Edits to a minibinder against a site-specific DNA-methyltransferase

The surface that the binder covered on its target, a site-specific DNA-methyltransferase, consisted mostly of loops, with a few strand residues. It mixed prolines and aliphatic side chains with charged groups and accessible backbone. The binder was a three-helix miniprotein of 69 residues. All structures and effects on binding described here were computational predictions, not measurements.

Target sequence: MSGGFAAFNTITDIILKYDPGQKKPAAKSKAKKASADASTYEPISSVWEGQDGELLEVMLKFYATIPPEPILDSTYNGGRFWKGSTRDVVSMDIDPQYKPMIVGDNRKMKGVQSARFGVVVYDPPHVGPQGRDKSRKRFDVDFGATMECGGNQDWNLSYLYPPFLKQAKRVLKPNGLLLAKITDMVNNHKSKWPHCDFMRMAEEAGFTVCDLIVKVRKGPMVSTKWKKAHHARKRHCFWIVCRNGDACEG

Starting binder sequence: MTAMEKLYRQKTVEELAKNIVERAEYLRSYVRKLRAGRKRVTEEHIEEIIDVIQQKAKTLKEKLESGED

This is the structural model for those sequences.
């Protein structure tokens, strides 16, 4: 279907027709794939020791199968992930003090168009129960963790993750990425597994959960011989990689 | 001014120039993927990369003309 002036009807036609000798691969071969990608392929480790911003860049390069920009940082918090980055990041935060491009609730994403972003980044607060630590009271109020919701894992499961996941799926392009920083926690001397719940909920929302990357902190484990914790000291957090689509492969 | 135009204007002249180079590298990479028949890469993705390069170049030119960094 080529008109007289334009021999091509699409960019695909232009690219294929002006590179004579390039044929549609008859079948994807292991040798051809390795050769075509050899100079740009870098394997990713499931364990990362370093800064979140560096890890984000590594994940973007490895997992993106479509152009990743624009990126939505749905929990901007001042943009610490993006220091020194030239990525095109649209920032969202509910707290106007961080001066995001969008002051808004990522559970609603008012005014944000569907299928707009190649990547959504999510680093929600790790809200614990309101206890004797008064420094936590502001987070409970700011994110709707009230006496009614218990102020713990039930709040995340009921009020935080599900509405966010609905909006993230809506605003992501097909085959886009959701990159979520979630970790396990101890609440009232019981271990909690919000990363497992998030992964399950992401699948229920229609994402494919592709990987969990463990980010570790450097430093010695600090202990006193006079007091024994009943749980491992947490030196990690998780980055969960989700695809807005049926498969993880690119 | 659109949200994307605001985002580009927040970048300095040097950051825009660097970003244009990076987007040209993206364009080459995604053209190769399209030629290789990668099913997830479409002509729309290529057009979007081109549009971003054009918008950044326009913003860069405007900054140079006005003296804004």
């Amino acid at each position: 279907m080529s008109g007289g002036f334009a021999a091509f009807n699409t960019i695909t036609d232009i690219i294929l027709k002006y590179d004579p000798g390039q044929k549609k691969p008859a079948a994807k071969s292991k040798a051809k794939k390795a050769s075509a990608d050899a100079s740009t392929y870098e394997p990713i480790s499931s364990v990362w020791e370093g800064q979140d911003g560096e890890l984000l860049e590594v994940m973007l390069k490895f997992y993106a199968t479509i152009p990743p920009e624009p990126i939505l940082d749905s929990t901007y918090n001042g943009g610490r992930f993006w220091k020194g980055s030239t990525r095109d990041v649209v920032s969202m935060d509910i707290d106007p003090q961080y001066k995001p491009m969008i002051v808004g609730d990522n559970r609603k994403m008012k005014g944000v168009q569907s299928a707009r972003f190649g990547v959504v980044v999510y680093d929600p607060p790790h809200v614990g129960p309101q206890g004797r630590d008064k420094s936590r009271k502001r987070f409970d109020v700011d994110f709707g963790a009230t006496m009614e919701c218990g102020g713990n894992q039930d709040w995340n499961l009921s009020y935080l993750y599900p509405p966010f996941l609905k909006q993230a799926k809506r605003v992501l392009k097909p085959n886009g990425l959701l990159l979520a920083k979630i970790t396990d926690m101890v609440n009232n001397h019981k271990s909690k597994w919000p990363h497992c719940d998030f992964m399950r909920m992401a699948e229920e929302a229609g994402f494919t959960v592709c990987d969990l990357i463990v980010k570790v902190r450097k430093g010695p484990m600090v202990s006193t011989k006079w007091k024994k914790a009943h749980h491992a000291r947490k030196r990690h957090c998780f980055w969960i990689v989700c695809r807005n689509g049926d498969a993880c492969e690119g | 001014m659109t949200a994307m135009e605001k985002l580009y204007r927040q970048k300095t002249v040097e950051e825009l120039a660097k970003n244009i180079v990076e987007r040209a590298e993206y364009l080459r990479s995604y053209v190769r993927k399209l030629r290789a028949g990668r099913k997830r890469v479409t002509e729309e993705h290529i057009e979007e990369i081109i549009d971003v390069i054009q918008q950044k170049a326009k913003t860069l030119k405007e900054k140079l003309e006005s003296g804004e960094d």

In the starting model, binder helix 1 lay against target P70, D88, V89 and M101. Helices 2 and 3 covered the target loops at I66–E69 and T86–D88, and the connection between these helices reached target N175 and G250. Each variant was made from the running best, initially the starting design.

Variant 1. Here E47A+K56H was examined, and predicted binding was diminished. On binder helix 3, E47 had rested against target I11 and K56 had formed a salt bridge with target D88. Alanine made no steady contact, and the shorter, mostly neutral histidine only grazed D88. The binder shifted and gained contacts elsewhere, but its K11 also lost a salt bridge to D88. Weaker charge pairing may explain the decline.

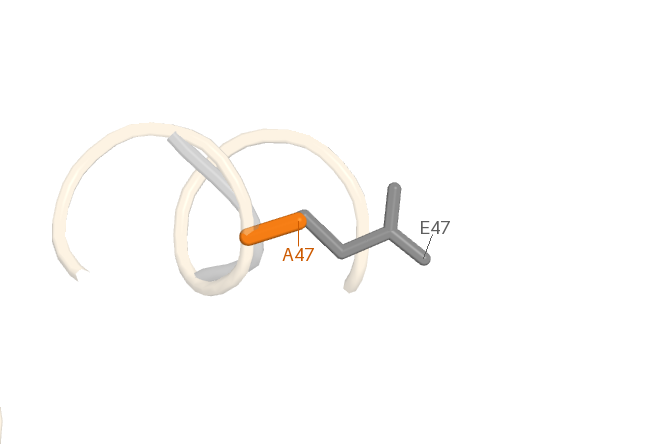
E47A is shown with the old binder laid onto the new pose and no target residue near enough to draw; in the close-ups, old side chains are gray, new ones orange and target residues blue. Dashes in these pictures mark polar contacts in a single prediction; the description keeps to bonds found in a majority of the models.

Variant 2. With K11E+K56G included, the binder was expected to underperform the running best by a wide margin. Both lysines had paired with target D88, and K11, in the binder's first loop, had also hydrogen-bonded to the backbone of target T86. The variant could not be placed reliably. Removing both positive charges while bringing a carboxylate near D88 was a plausible cause.

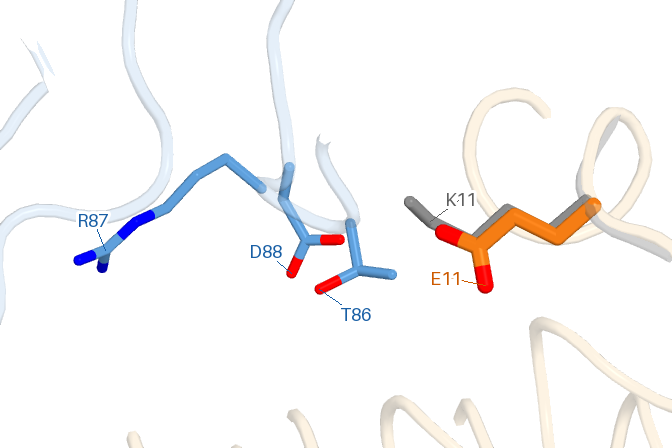
K11E is shown near target T86, R87 and D88, with the variant laid onto the earlier pose.

Variant 3. Binding was examined for E22R+E48M, and the computed result was a large loss relative to the running best. Binder E22, on helix 2, had hydrogen-bonded to target T86, while E48, on helix 3, had formed a salt bridge with target K173. No dependable pose emerged. Neither arginine nor methionine can reproduce a carboxylate's interactions, so either edit could have been responsible.

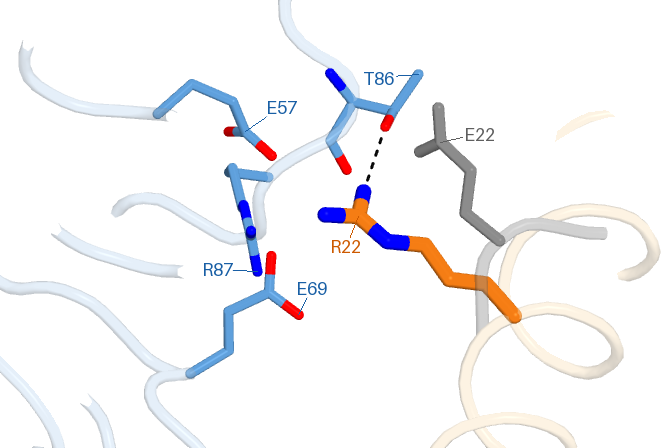
E22R is shown with target E57, E69, T86 and R87.

Variant 4. R38V+E48K was predicted to render the binder far less potent at binding than the running best. Binder R38, in the second loop, had hydrogen-bonded to the backbone of target G250, which a valine side chain cannot do. E48K reversed the charge facing target K173 and may have turned attraction into repulsion, although the modelled complex was too uncertain to show this.

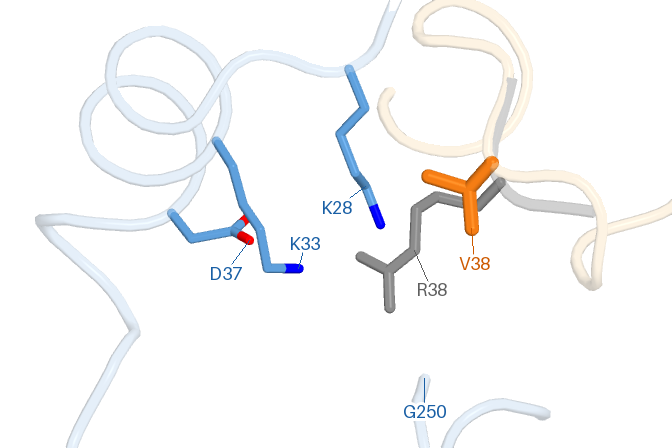
R38V is shown with target K28, K33, D37 and G250, with the variant laid onto the earlier pose.

Variant 5. Here L7F+Y26M was examined. Modelled binding was essentially unaffected, and the edits were not kept. Binder L7 had nestled against target D88, V89 and M101, whereas phenylalanine retained only M101. Methionine gave up the packing of binder Y26 against target P68 and its hydrogen bond to target R87. The contacts did not explain why these losses cost so little.

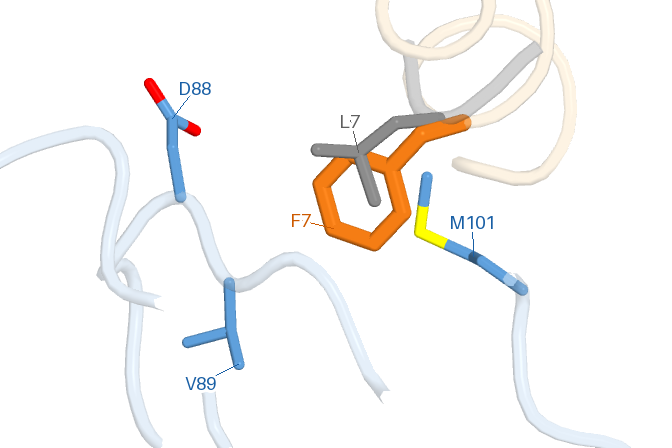
L7F is shown with target D88, V89 and M101, with the old binder laid onto the new pose.

Variant 6. As long as it carried L7N+Y30L+H45W, the binder was expected to fall far short of the running best. Binder Y30 and H45 had both lain against target I66 and P67, with Y30 also hydrogen-bonding to the I66 backbone. No trustworthy placement was found. Loss of the tyrosine hydroxyl, the bulk of tryptophan or a polar asparagine facing target V89 and M101 could each have contributed.

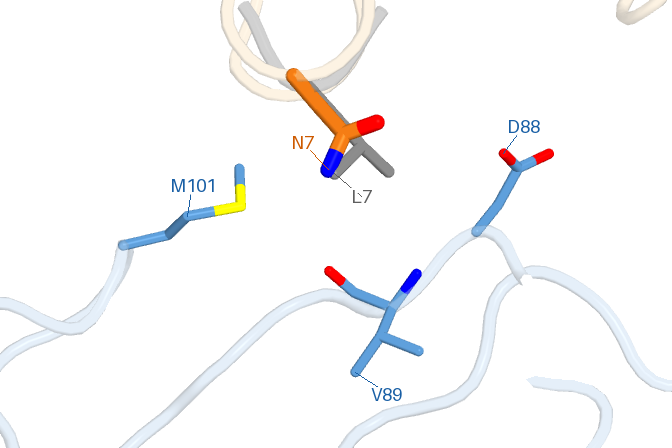
L7N is shown with target D88, V89 and M101, with the variant laid onto the earlier pose.

Variant 7. For Y8K+R23K, the computed result was a large loss of binding relative to the running best. Binder Y8 had only brushed target D88, but R23, on helix 2, had formed a salt bridge with target E69. The variant's pose was unresolved. Since lysine preserved the charge, arginine's reach and geometry may have mattered, although losing the ring at position 8 could also have been costly.

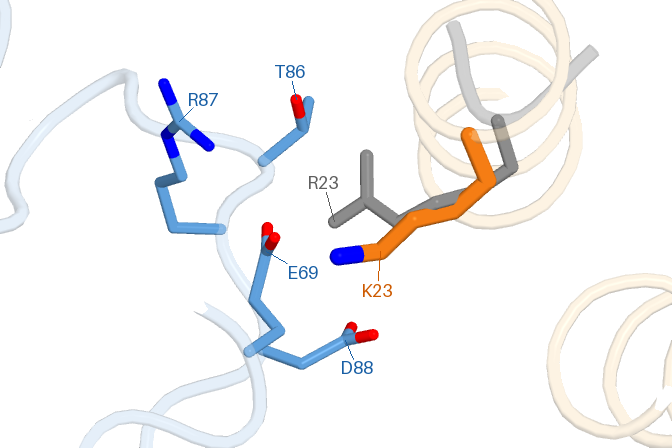
R23K is shown with target E69, T86, R87 and D88, with the variant laid onto the earlier pose.

Variant 8. N19S+R40Y was predicted to make the binder more potent at binding, and the variant became the running best. Serine gave up the hydrogen bond from binder N19 to the backbone of target T86, but binder R23 gained one there. In the second loop, tyrosine kept arginine's packing against target N175 without its hydrogen bonds to N175 and the E249 backbone. A ring may have suited this edge, though the contacts did not clearly explain the gain.

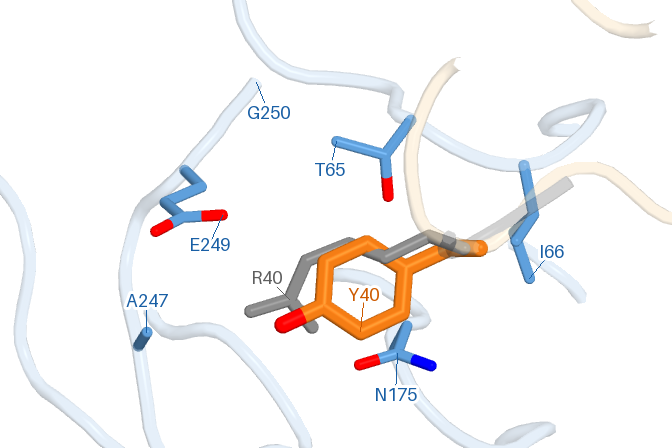
R40Y is shown with target residues including I66, N175, E249 and G250.

Variant 9. Here A3I+E15Q was examined. Predicted binding was enhanced, and both edits were carried forward. Binder A3, on helix 1, had scarcely reached target M101, whereas isoleucine settled against it in a shifted pose. Neither E15 nor Q15, on binder helix 2, made steady contact. Added hydrophobic packing was a natural explanation, but removing a negative charge may also have helped.

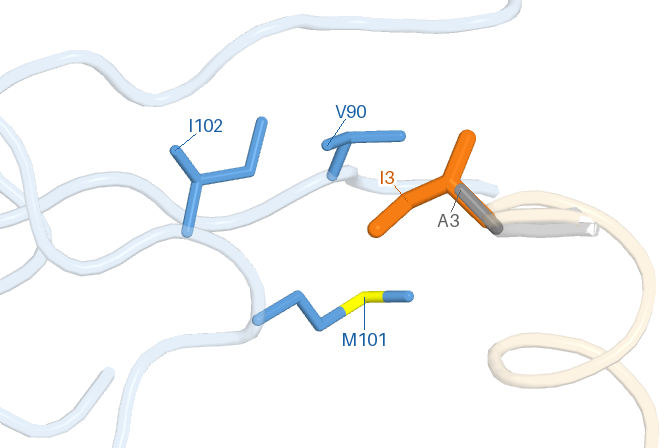
A3I is shown with target V90, M101 and I102, with the old binder laid onto the new pose.

Variant 10. With Q54S+K56G included, the binder was expected to underperform the running best. Binder position 54 had no lasting target contact before or after, while glycine removed the salt bridge from K56 to target D88. The pose moved, and new contacts from binder K6 to target M101 and Y8 to D88 apparently did not compensate. Glycine may also have destabilized helix 3.

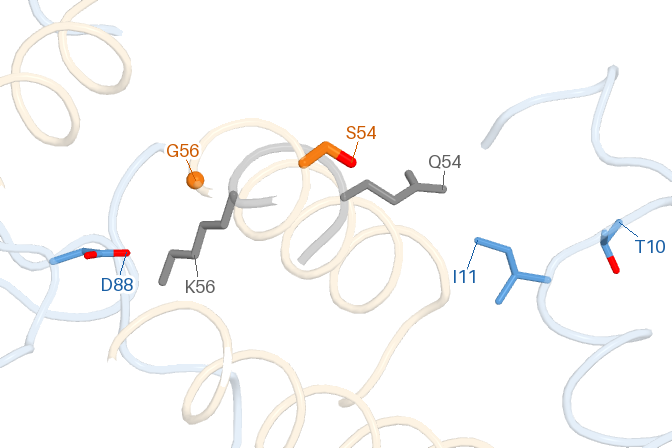
Q54S+K56G is shown with target T10, I11 and D88.

Variant 11. Binding was examined for I53V+Q54R, and the computed result was approximate parity with the running best, which was retained. Shortening binder I53 removed a marginal contact with target I11, and arginine at 54 found no steady partner. Although the pose shifted, these helix 3 positions seemed to contribute little to recognition.

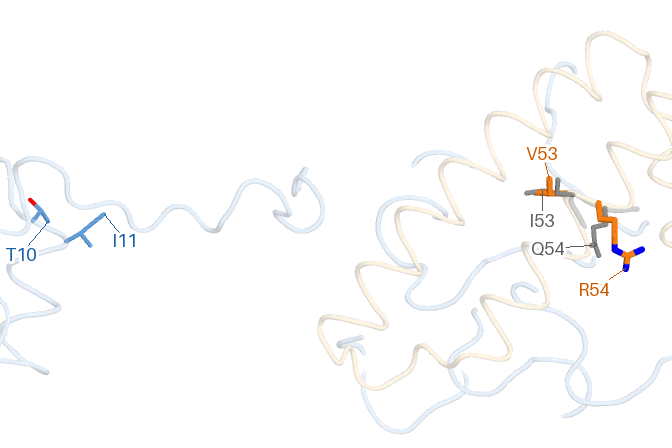
I53V+Q54R is shown with target T10 and I11.

Variant 12. R35E+Y40W was predicted to leave the binder about as potent at binding as the running best, and was not adopted. Binder R35 had by then only skimmed target D19 and G21, and glutamate made no steady contact. Tryptophan lay against target N175 and G250, as tyrosine did in the running best, suggesting that the larger ring added little.

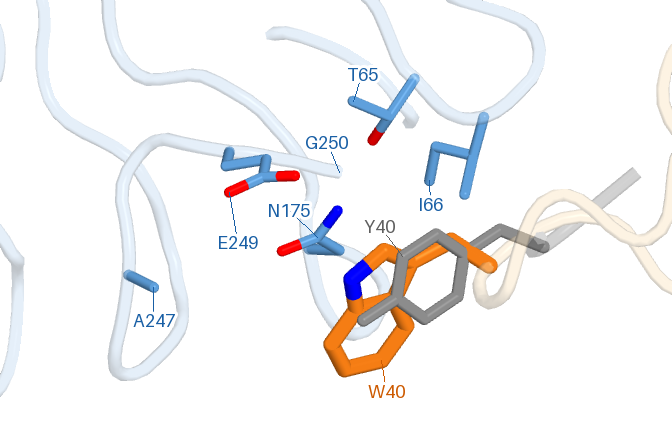
Y40W is shown with target residues including I66, N175, E249 and G250.

Variant 13. Here E48L+V52T was examined, and modelled binding was diminished. Leucine replaced the salt bridge from binder E48 to target K173 with glancing contacts to E69 and K173, and the pose shifted. Binder position 52 stayed at the fringe of target D88. The lost ion pair was the likelier cause, consistent with variants 3 and 4.

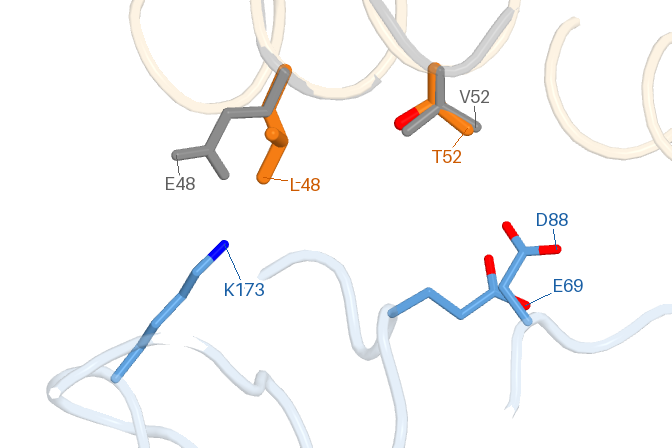
E48L+V52T is shown with target E69, D88 and K173, with the old binder laid onto the new pose.

Variant 14. As long as it carried K11F+R35K+V52S, the binder was expected to outbind the running best, which it replaced. Phenylalanine traded the salt bridge between binder K11 and target D88 for packing against target T86. Binder M4 and Y8 closed against D88, with Y8 adding a hydrogen bond, while binder K18 left T86. Positions 35 and 52 had marginal contacts at most, before or after. Repacking around the target loop probably helped, though no edit was isolated.

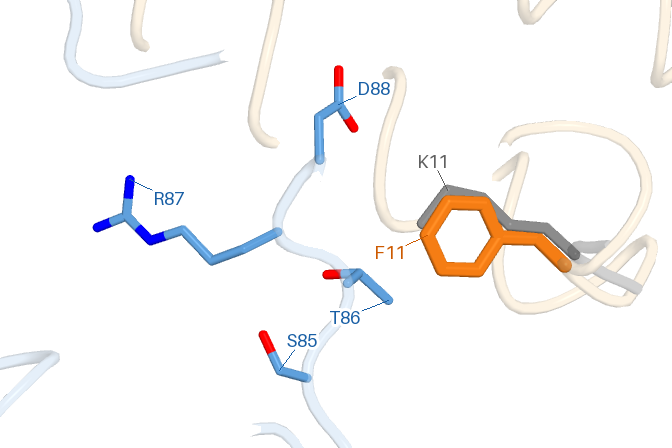
K11F is shown with target S85, T86, R87 and D88.

Variant 15. For K6M+Q10K, computed binding was roughly level with the running best, which stayed unchanged. On binder helix 1, methionine only grazed target M101, as K6 had. K10 lay more closely against M101 than glutamine had, but binder I3 lost its packing with target I102, so the changes may have cancelled.

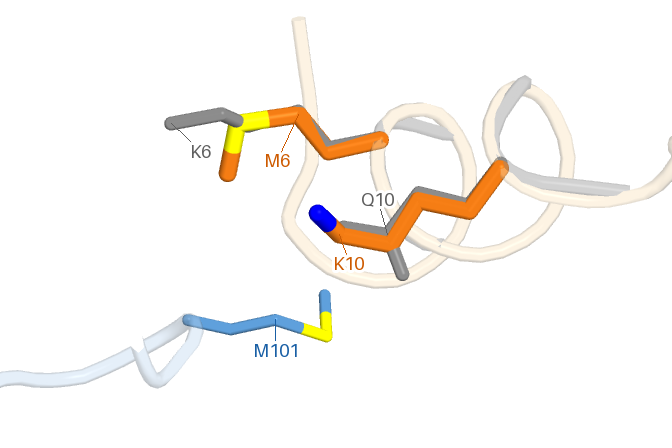
K6M+Q10K is shown with target M101.

Variant 16. L7H+E22I was predicted to render the binder less potent at binding than the running best. Histidine kept contact with target M101 but exchanged leucine's packing against D88 and V89 for hydrogen bonds to the backbone of R87 and V89. Isoleucine lost the hydrogen bond from binder E22 to target T86. The pose shifted, and binder M4 left target P70. The new polar contacts apparently did not repay these losses.

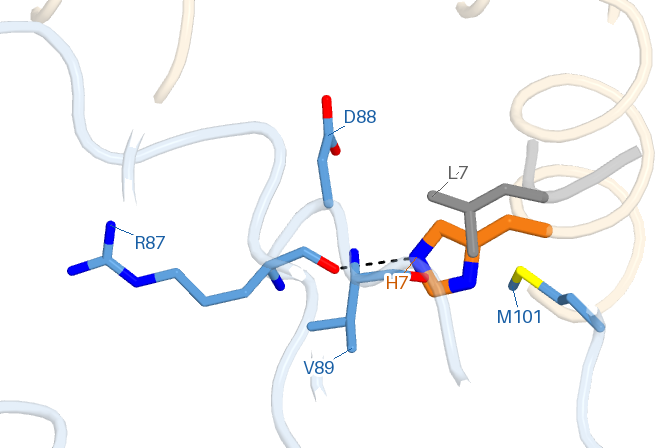
L7H is shown with target R87, D88, V89 and M101.

The best design overall was variant 14, which differed from the start by A3I+K11F+E15Q+N19S+R35K+R40Y+V52S. Its predicted binding was far better than that of the starting design, and its interface was modelled with confidence.

Final binder sequence: MTIMEKLYRQFTVEQLAKSIVERAEYLRSYVRKLKAGRKYVTEEHIEEIIDSIQQKAKTLKEKLESGED

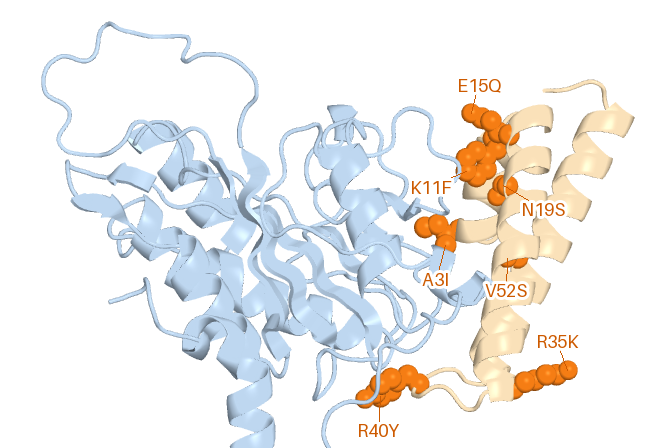
The final complex is shown with the target pale blue, the binder pale orange and the side chains that differ from the start as orange spheres.

The predictions favored a binder that combined nonpolar packing with complementary charges, although each positional preference was inferred from grouped edits. Hydrophobic side chains at binder positions 3, 4 and 7 covered target P70, V89, V90, M101 and I102. Aromatic rings suited position 11 against target T86 and position 40 against target N175 and G250. Binder Y26, Y30, H45 and I49 covered the target's I66–P68 loop, though methionine at 26 was tolerated alongside L7F. The favored polar partners were binder E22 for target T86, R23 for E69, E48 for K173, and K56 together with Y8 for D88.

The predictions argued against replacing binder E22, E48 or K56, since every variant that did so fared worse, and against a polar residue at 7 or an acidic one at 11. On thinner evidence, they also favored keeping binder R23, Y30, R38 and H45, whereas positions 6, 10, 35, 53 and 54 appeared more open to change.